# Editing a minibinder against a mycobacterial target

The starting design is a 63-residue minibinder that lays two helices against a uracil-DNA glycosylase-like domain-containing protein from Mycobacteriales.

Target sequence: MTVYNKLAYQRGELLSKQHAPRNVEARLARRFNGEVGRLNKWVEEVRAETNESIPYLDSDAASKGVRILMLFQDPSGAAEGDSGFISKHNNDPTARNYYEATEAAGVPYDITLNWNVVPWWSTNNPLFPGRTVNKEAPRAAPYLVDFIRLLSEPPRVLVLSGDKAQKAWDRIAWKIDAEVIRDTVILRCPHPSPLSYNAANGGDGRKNYLHIIETFREAARIAG

Starting binder: RRRGGGEDDEEEIDRALAGLEALFSRLSDRAFALIEVDGVDGDVAFDAMDREHDAAVEENLAL

Co-folded model of the target and the binder:
């Protein structure tokens, strides 16, 4: 049995068809509930337009509204093929790191929504071996603009996690009416993938996960 | 230095991540065997898995 996300497994939250099919069934049953459910109807429209396999937004996230929006680069293979959701409970090493960082920082899941600047699995997708996030980002850009516009209220905090998410955001930020995001605090941090999370490439000798935790802690304080 | 036609280190980093994920899969299988076959405490087995994974990540970062 392969378990990457230790906290999700130990707490009975693991979102995996292979290891915890009842958890996935329960999330699927709720996928169209509430504000997240409205966004998931839009996800189905994007699937039809692009002919891409796009995981749903996590039906258990942001139950009290989207105060923190976390933007990552692209879905993991587990999100695409095992759970069907963008979730900190997914069974992959990046979700493991993300979950642990949110715990250390005190980020409440009930006010946090997770999404990707490229909605379809691109990194190491075996069906598309030359595909990368940077190559896919221009085609994904209009959908990122549409996603921001579809939020019923602007988030208090937008966290841009990793260089690829930051680059993709910077490409489209001028297209978003300043009035829509004027009061949104934008924070930037490293990506939680294992190589980024554990690198010390910020110039201060500290591991990137410390910078991630500090950024997440600031996001929780502002969103409060 | 670049690889893969000199265009993008992105593909090299992505391959390293895939290799680490495969290693993590093998370490997880060993952790569950330690628990189920050898009766090792779950926290002990998972902590050993984490140490080996972290060591492998550090090796890749040294490249």
């Amino acid at each position: 049995m392969t378990v990457y996300n230790k906290l999700a497994y130990q707490r009975g939250e693991l979102l995996s068809k292979q290891h915890a099919p009842r958890n996935v069934e329960a999330r699927l049953a709720r996928r169209f509930n509430g504000e997240v459910g409205r966004l998931n109807k839009w996800v189905e429209e994007v699937r039809a337009e692009t002919n891409e396999s796009i995981p749903y937004l996590d039906s258990d996230a942001a139950s009290k509204g989207v105060r923190i929006l976390m933007l990552f680069q692209d879905p993991s293979g587990a999100a695409e093929g095992d759970s069907g959701f963008i979730s900190k409970h997914n069974n992959d090493p990046t979700a493991r790191n993300y979950y642990e960082a949110t715990e250390a920082a005190g980020v409440p899941y009930d006010i946090t929504l997770n999404w990707n600047v490229v909605p379809w699995w691109s990194t190491n997708n075996p069906l598309f071996p030359g595909r990368t996030v940077n190559k896919e980002a221009p085609r994904a850009a209009p959908y990122l603009v549409d996603f921001i516009r579809l939020l019923s209220e602007p988030p208090r905090v937008l966290v841009l996690s990793g260089d690829k998410a930051q680059k993709a955001w910077d490409r489209i930020a001028w297209k978003i009416d300043a009035e829509v995001i004027r009061d949104t605090v934008i924070l930037r941090c490293p990506h939680p993938s294992p190589l980024s999370y554990n690198a010390a490439n910020g110039g201060d000798g500290r591991k990137n996960y410390l910078h991630i935790i500090e950024t997440f802690r600031e996001a929780a304080r502002i969103a409060g | 230095r670049r690889r893969g036609g000199g265009e993008d280190d992105e593909e090299e980093i992505d391959r390293a991540l895939a290799g680490l994920e495969a290693l993590f899969s093998r370490l997880s299988d060993r952790a569950f065997a330690l628990i189920e076959v050898d009766g090792v405490d779950g926290d002990v087995a998972f902590d050993a898995m984490d140490r080996e994974h972290d060591a492998a990540v550090e090796e890749n970062l040294a490249l």

Every structure here, and every gain, loss or tie in binding, is computed rather than measured.

The binder's first helix runs from target K164 and K135, past the nonpolar target residues P194, L195 and P93, to the target's N-terminus. Its second helix returns past target K6, R96 and N198. Each mutant is made from the best design so far, called the reference, and compared with it. Edited positions always belong to the binder.

## D29→E and D50→I

Q: Would D29→E with D50→I leave the binder binding any differently from the reference?

A: Yes, more weakly, by prediction. Binder D29 hydrogen-bonds to target M1 and T2, and binder D50 forms salt bridges with target K6 and R96. Isoleucine cannot keep those bridges, but the mutant has no reliable pose, and neither edit can be blamed alone.

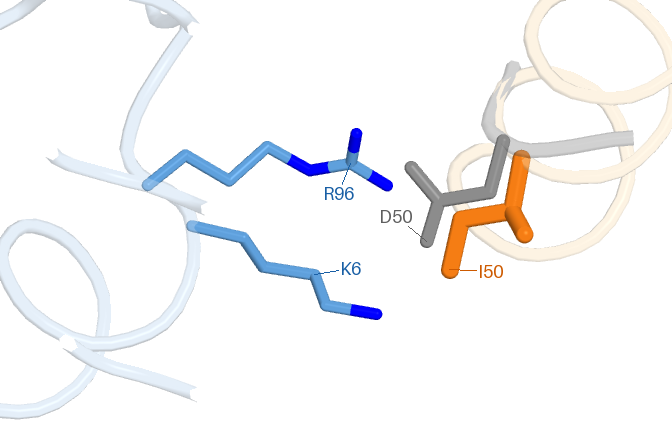
D50→I laid onto the earlier pose, with the old side chain gray, the new one orange, and target K6 and R96 blue. In every panel, a dashed line is a polar contact in that particular model; the text follows the consensus of the predictions, so the two can differ.

## E10→K

Q: How does E10→K alter recognition of the target?

A: Predicted recognition worsens. In the first helix, E10 hydrogen-bonds to target T132, V133 and N134 and pairs with target K164. The mutant's placement is uncertain, but lysine would plausibly turn that pairing into repulsion.

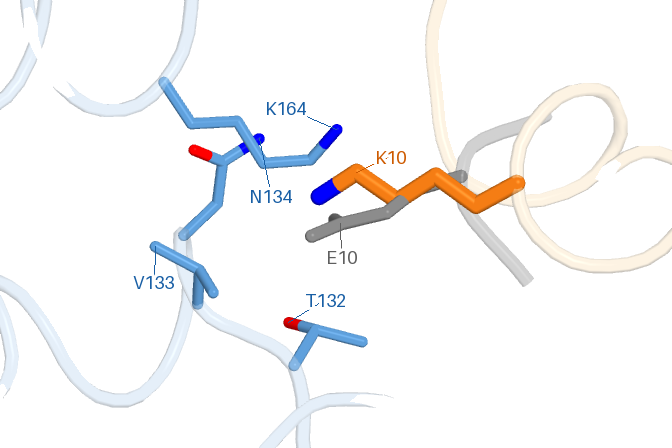
E10→K with target T132, V133, N134 and K164.

## E21→D

Q: Would one expect the E21→D mutant to bind less well than the reference?

A: Yes, weaker binding is expected. Binder E21 lies against target Y4 and P93, with a backbone hydrogen bond to the tyrosine. The shorter aspartate may fit this arrangement less well, though no dependable pose confirms it.

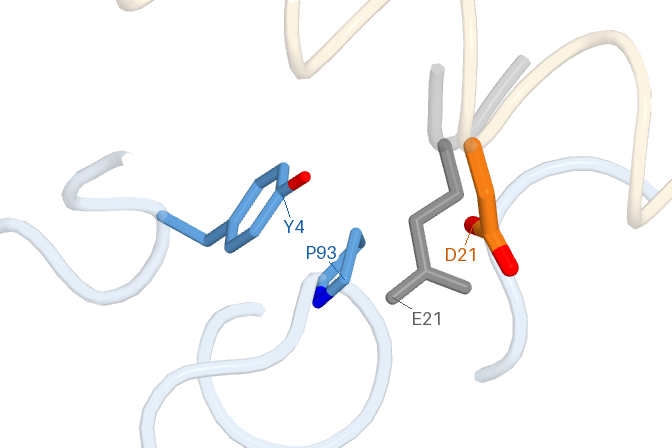
E21→D with target Y4 and P93.

## F24→W

Q: Is predicted binding lower or higher after F24→W?

A: Much higher, and this mutant becomes the reference. In the first helix, F24 touches target Y4, P93 and R96, whereas W24 meets target V3, Y4, N91, D92 and P93. The larger ring probably covers this surface more fully. The binder also shifts: its S28 and D29 gain hydrogen bonds to target N91 and Q18 respectively, while its E10 loses contacts with target V133 and N134.

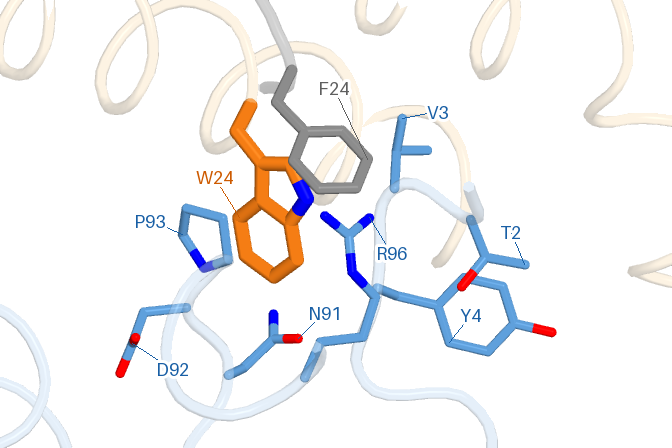
F24→W with target V3, Y4, N91, D92, P93 and R96.

## S28→I

Q: Would S28→I make the binder hold the target any differently?

A: Yes, far more weakly in the model, with no settled pose. Binder S28, a turn from W24, hydrogen-bonds to target N91 and the backbone of target V3. Isoleucine has no hydroxyl for such bonds, and its bulk may crowd the site.

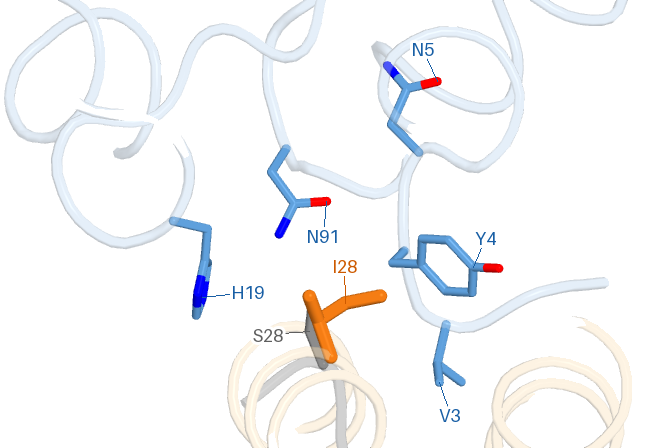
S28→I laid onto the earlier pose, with target V3, Y4, N5, H19 and N91.

## L17→Y

Q: What does L17→Y do to recognition?

A: Modelled recognition worsens greatly. In the first helix, L17 rests against target P194 and L195, a good nonpolar match. The mutant cannot be placed reliably, perhaps because tyrosine is too large or too polar here.

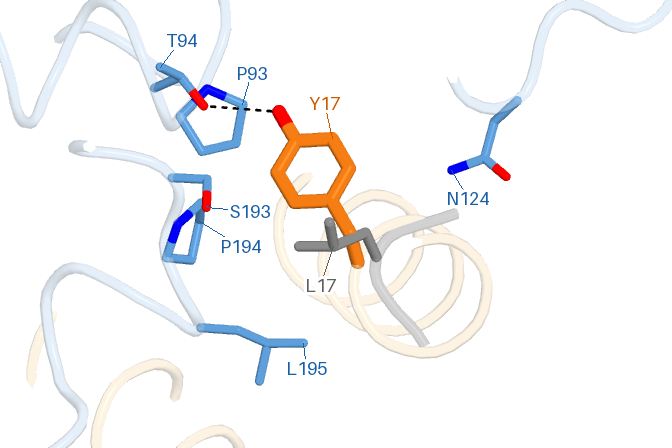
L17→Y with target P93, T94, N124, S193, P194 and L195.

## E21→L

Q: Should the E21→L mutant be expected to bind less well?

A: Yes, much weaker binding is predicted. Binder E21 now only grazes target P93, and the mutant has no trustworthy pose, so the contacts do not explain the loss.

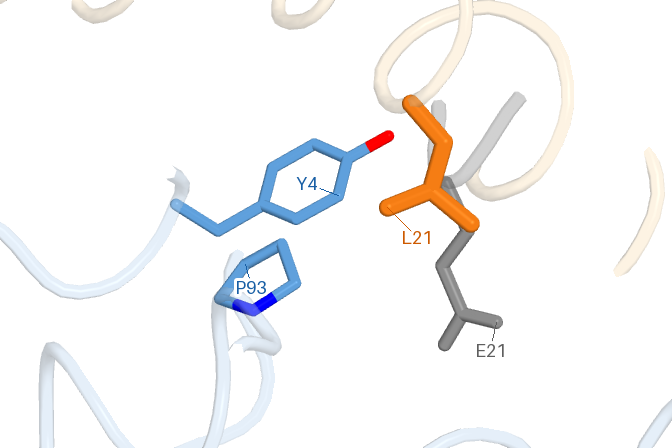
E21→L with target Y4 and P93.

## D43→L and D50→E

Q: Is binding lower or higher after D43→L with D50→E?

A: Computed binding is far lower, and the pose is unresolved. In the second helix, D43 has no lasting target contact, while D50 now touches target M1 and T2 and hydrogen-bonds to the backbone of target V3. A longer acid might disturb that bond, or an exposed leucine might be costly, but the effects cannot be separated.

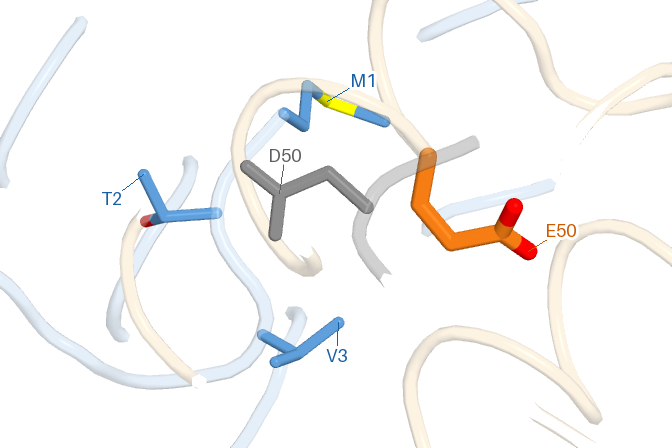
D50→E laid onto the earlier pose, with target M1, T2 and V3.

## L61→E

Q: Would L61→E change how firmly the binder binds?

A: Yes, it is predicted to bind more strongly, and the edit is carried forward. In the binder's closing loop, L61 leans on target L195, N198 and A199, whereas E61 makes no persistent contact. Elsewhere, binder E10 gains hydrogen bonds to target T132 and N134, and binder V57 leaves target N198. Glutamate may suit a solvent-facing chain end, but the local contacts do not account for the gain.

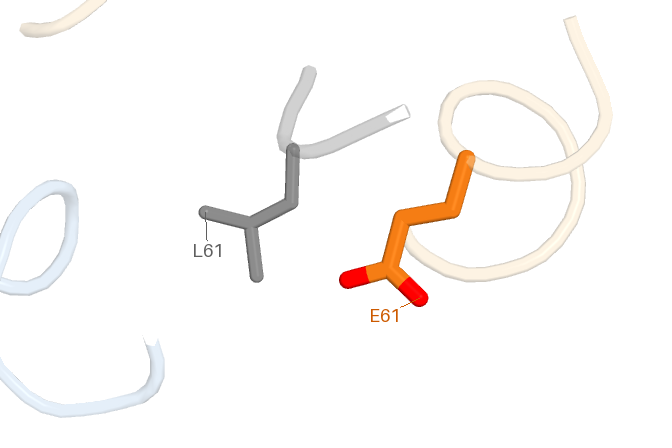
L61→E with the old binder laid onto the new pose and no target residue close enough to draw.

## E10→D and F32→M

Q: How do E10→D and F32→M together affect recognition?

A: Predicted recognition worsens sharply, leaving no clear pose. Binder E10 reaches target T132, N134 and K164, and binder F32 nestles among target Y4, Y9, L14 and H19. Aspartate shortens the reach and methionine removes an aromatic ring, so either or both could be responsible.

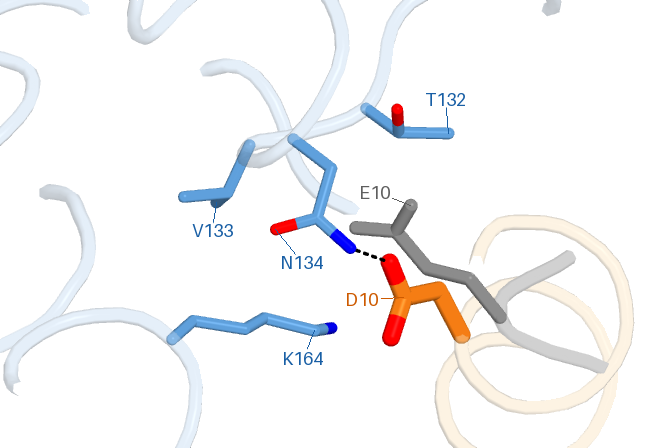
E10→D with target T132, V133, N134 and K164.

## W24→H

Q: Would one anticipate weaker binding from W24→H?

A: Yes, far weaker binding is predicted. Binder W24 spans the target's N-terminal residues and target N91, D92 and P93. The mutant's position is uncertain, but histidine is smaller and more polar, and like phenylalanine it probably covers less of this surface.

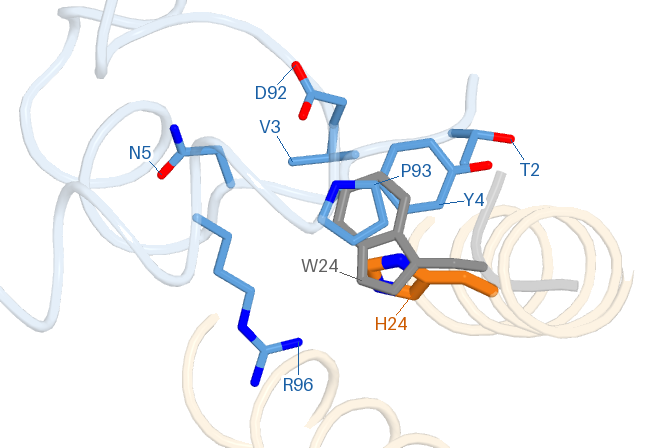
W24→H with target T2, V3, Y4, D92, P93 and R96.

## H53→L

Q: Does binding fall or rise with H53→L?

A: Neither; predicted binding is essentially the same, and the reference stays. Both side chains touch target M1 and V3 from the second helix, suggesting that this contact does not depend on histidine's ring. Binder M49 gains target V3, while binder A16 loses target L195 and binder W24 loses target M1.

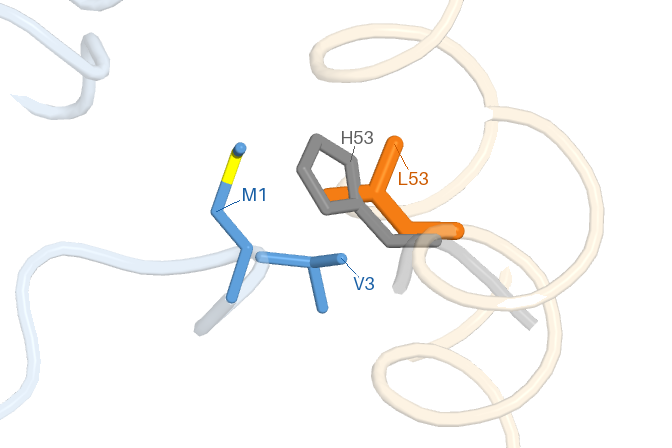
H53→L with target M1 and V3.

## E21→D and D50→F

Q: Would E21→D with D50→F leave the binder binding any differently?

A: Yes, more strongly in the model, and both edits enter the reference. Binder position 21 stays peripheral, with aspartate just brushing target P93. Binder D50 contacts target T2 and V3, whereas F50 lies against target N5, K6, Y9 and R96. Its ring plausibly suits the tyrosine and the hydrocarbon stems of lysine and arginine. The pose shifts, with binder W24 gaining hydrogen bonds to target N91 and binder E10 losing target T132. This pair alone cannot show which edit helps.

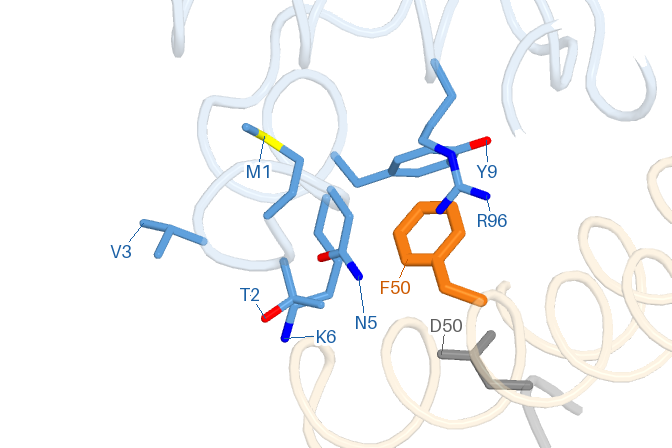
D50→F with target M1, T2, V3, N5, K6, Y9 and R96.

## N60→W

Q: How does N60→W alter recognition?

A: Computed recognition is about unchanged, and the edit is not kept. In the binder's closing loop, N60 skims target L195. Tryptophan makes fuller contact, and binder R2 meets target N201, but these additions apparently count for little.

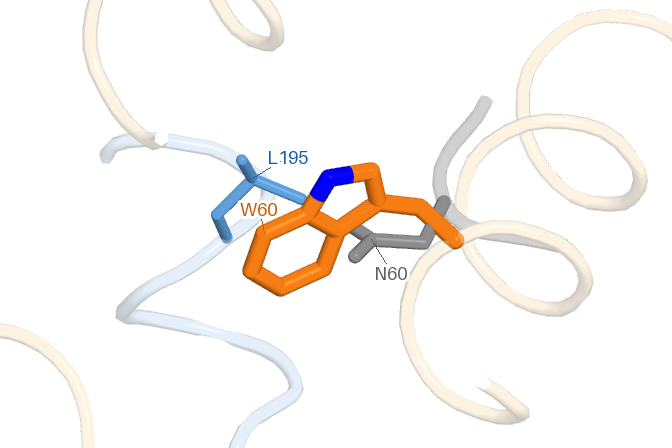
N60→W with target L195.

## D14→H and S28→L

Q: Would one expect poorer binding from D14→H with S28→L?

A: Yes, much poorer binding is expected, with no dependable pose. Binder D14 has a backbone hydrogen bond with target N124, and binder S28 bonds to target N91. Replacing the serine with a bulky nonpolar residue echoes S28→I, although the histidine may also contribute.

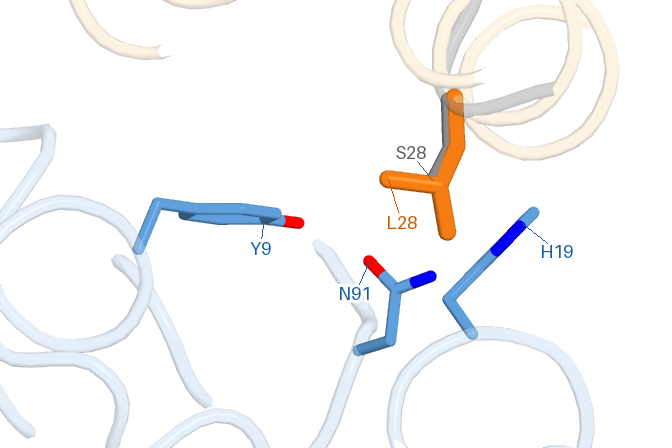
S28→L laid onto the earlier pose, with target Y9, H19 and N91.

## F50→D

Q: Is binding lower or higher after F50→D?

A: Far lower, by prediction, and the pose becomes uncertain. This removes the ring from target N5, K6, Y9 and R96 while keeping binder D21. It therefore isolates position 50 and points to phenylalanine as the source of the earlier paired gain.

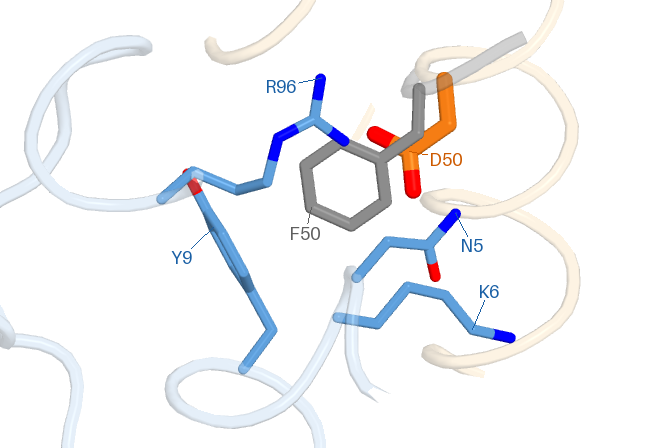
F50→D laid onto the earlier pose, with target N5, K6, Y9 and R96.

## F32→A

Q: Would the F32→A mutant bind any differently from the reference?

A: Yes, it is predicted to bind far more weakly. In the first helix, F32 sits against target Y9, L14 and H19. No firm pose emerges, but alanine's methyl group is presumably too small to replace the ring.

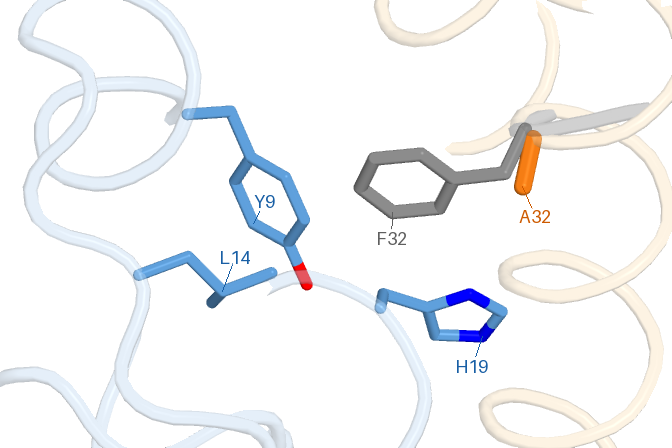
F32→A laid onto the earlier pose, with target Y9, L14 and H19.

## G42→P

Q: How does G42→P affect recognition?

A: Modelled recognition is essentially unchanged, and the reference stays. Neither residue keeps contact with the target. The position lies early in the second helix, which may be why proline's rigid backbone is tolerated.

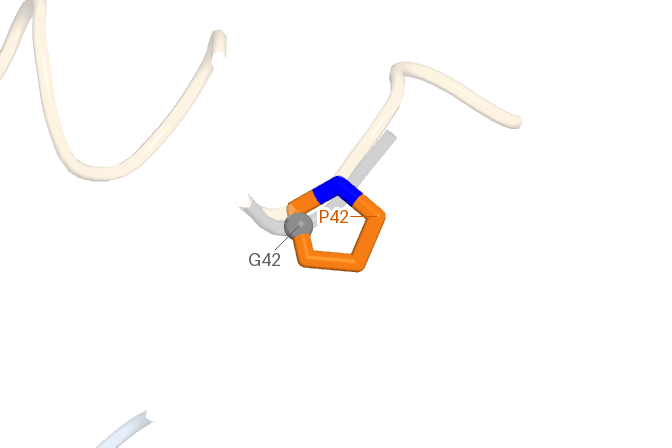
G42→P, with no target residue close enough to draw.

## The design with E21→D, F24→W, D50→F and L61→E

The overall best design carries these four edits and ranks far above the start in predicted binding, with a confidently modelled interface.

Final binder: RRRGGGEDDEEEIDRALAGLDALWSRLSDRAFALIEVDGVDGDVAFDAMFREHDAAVEENEAL

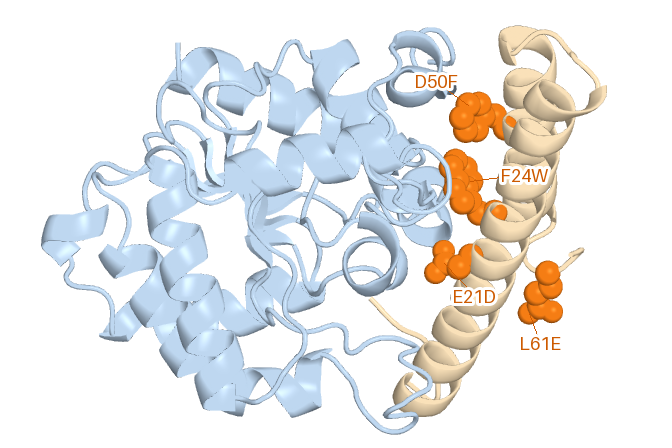
The whole final complex, with the target pale blue, the binder pale orange and the side chains that differ from the start as orange spheres.

## What this target wants from a binder

The predictions favor large aromatic side chains at binder positions 24, 32 and 50, all touching target Y9. Tryptophan at 24 also covers target N91, D92, P93 and R96 and hydrogen-bonds to that asparagine. Phenylalanine at 32 meets target L14 and H19, and phenylalanine at 50 meets target N5, K6 and R96, where it outranks aspartate despite the nearby positive charges.

Around this core, the models favor a small hydrogen-bonding serine at binder 28, facing target N91, and leucine at binder 17, against target P194 and L195. Binder E10, D47 and D54 pair with target K164, K6 and R96 respectively, though only the first of these acids is tested. Glutamate is preferred to leucine at binder 61.

The predictions argue against smaller side chains at the aromatic positions, nonpolar bulk at binder 28, tyrosine at 17, lysine at 10 and leucine at 21. Aspartate at 21 is present in the best design, but on its own it lowers the starting design's predicted binding, so it should not be copied as an improvement.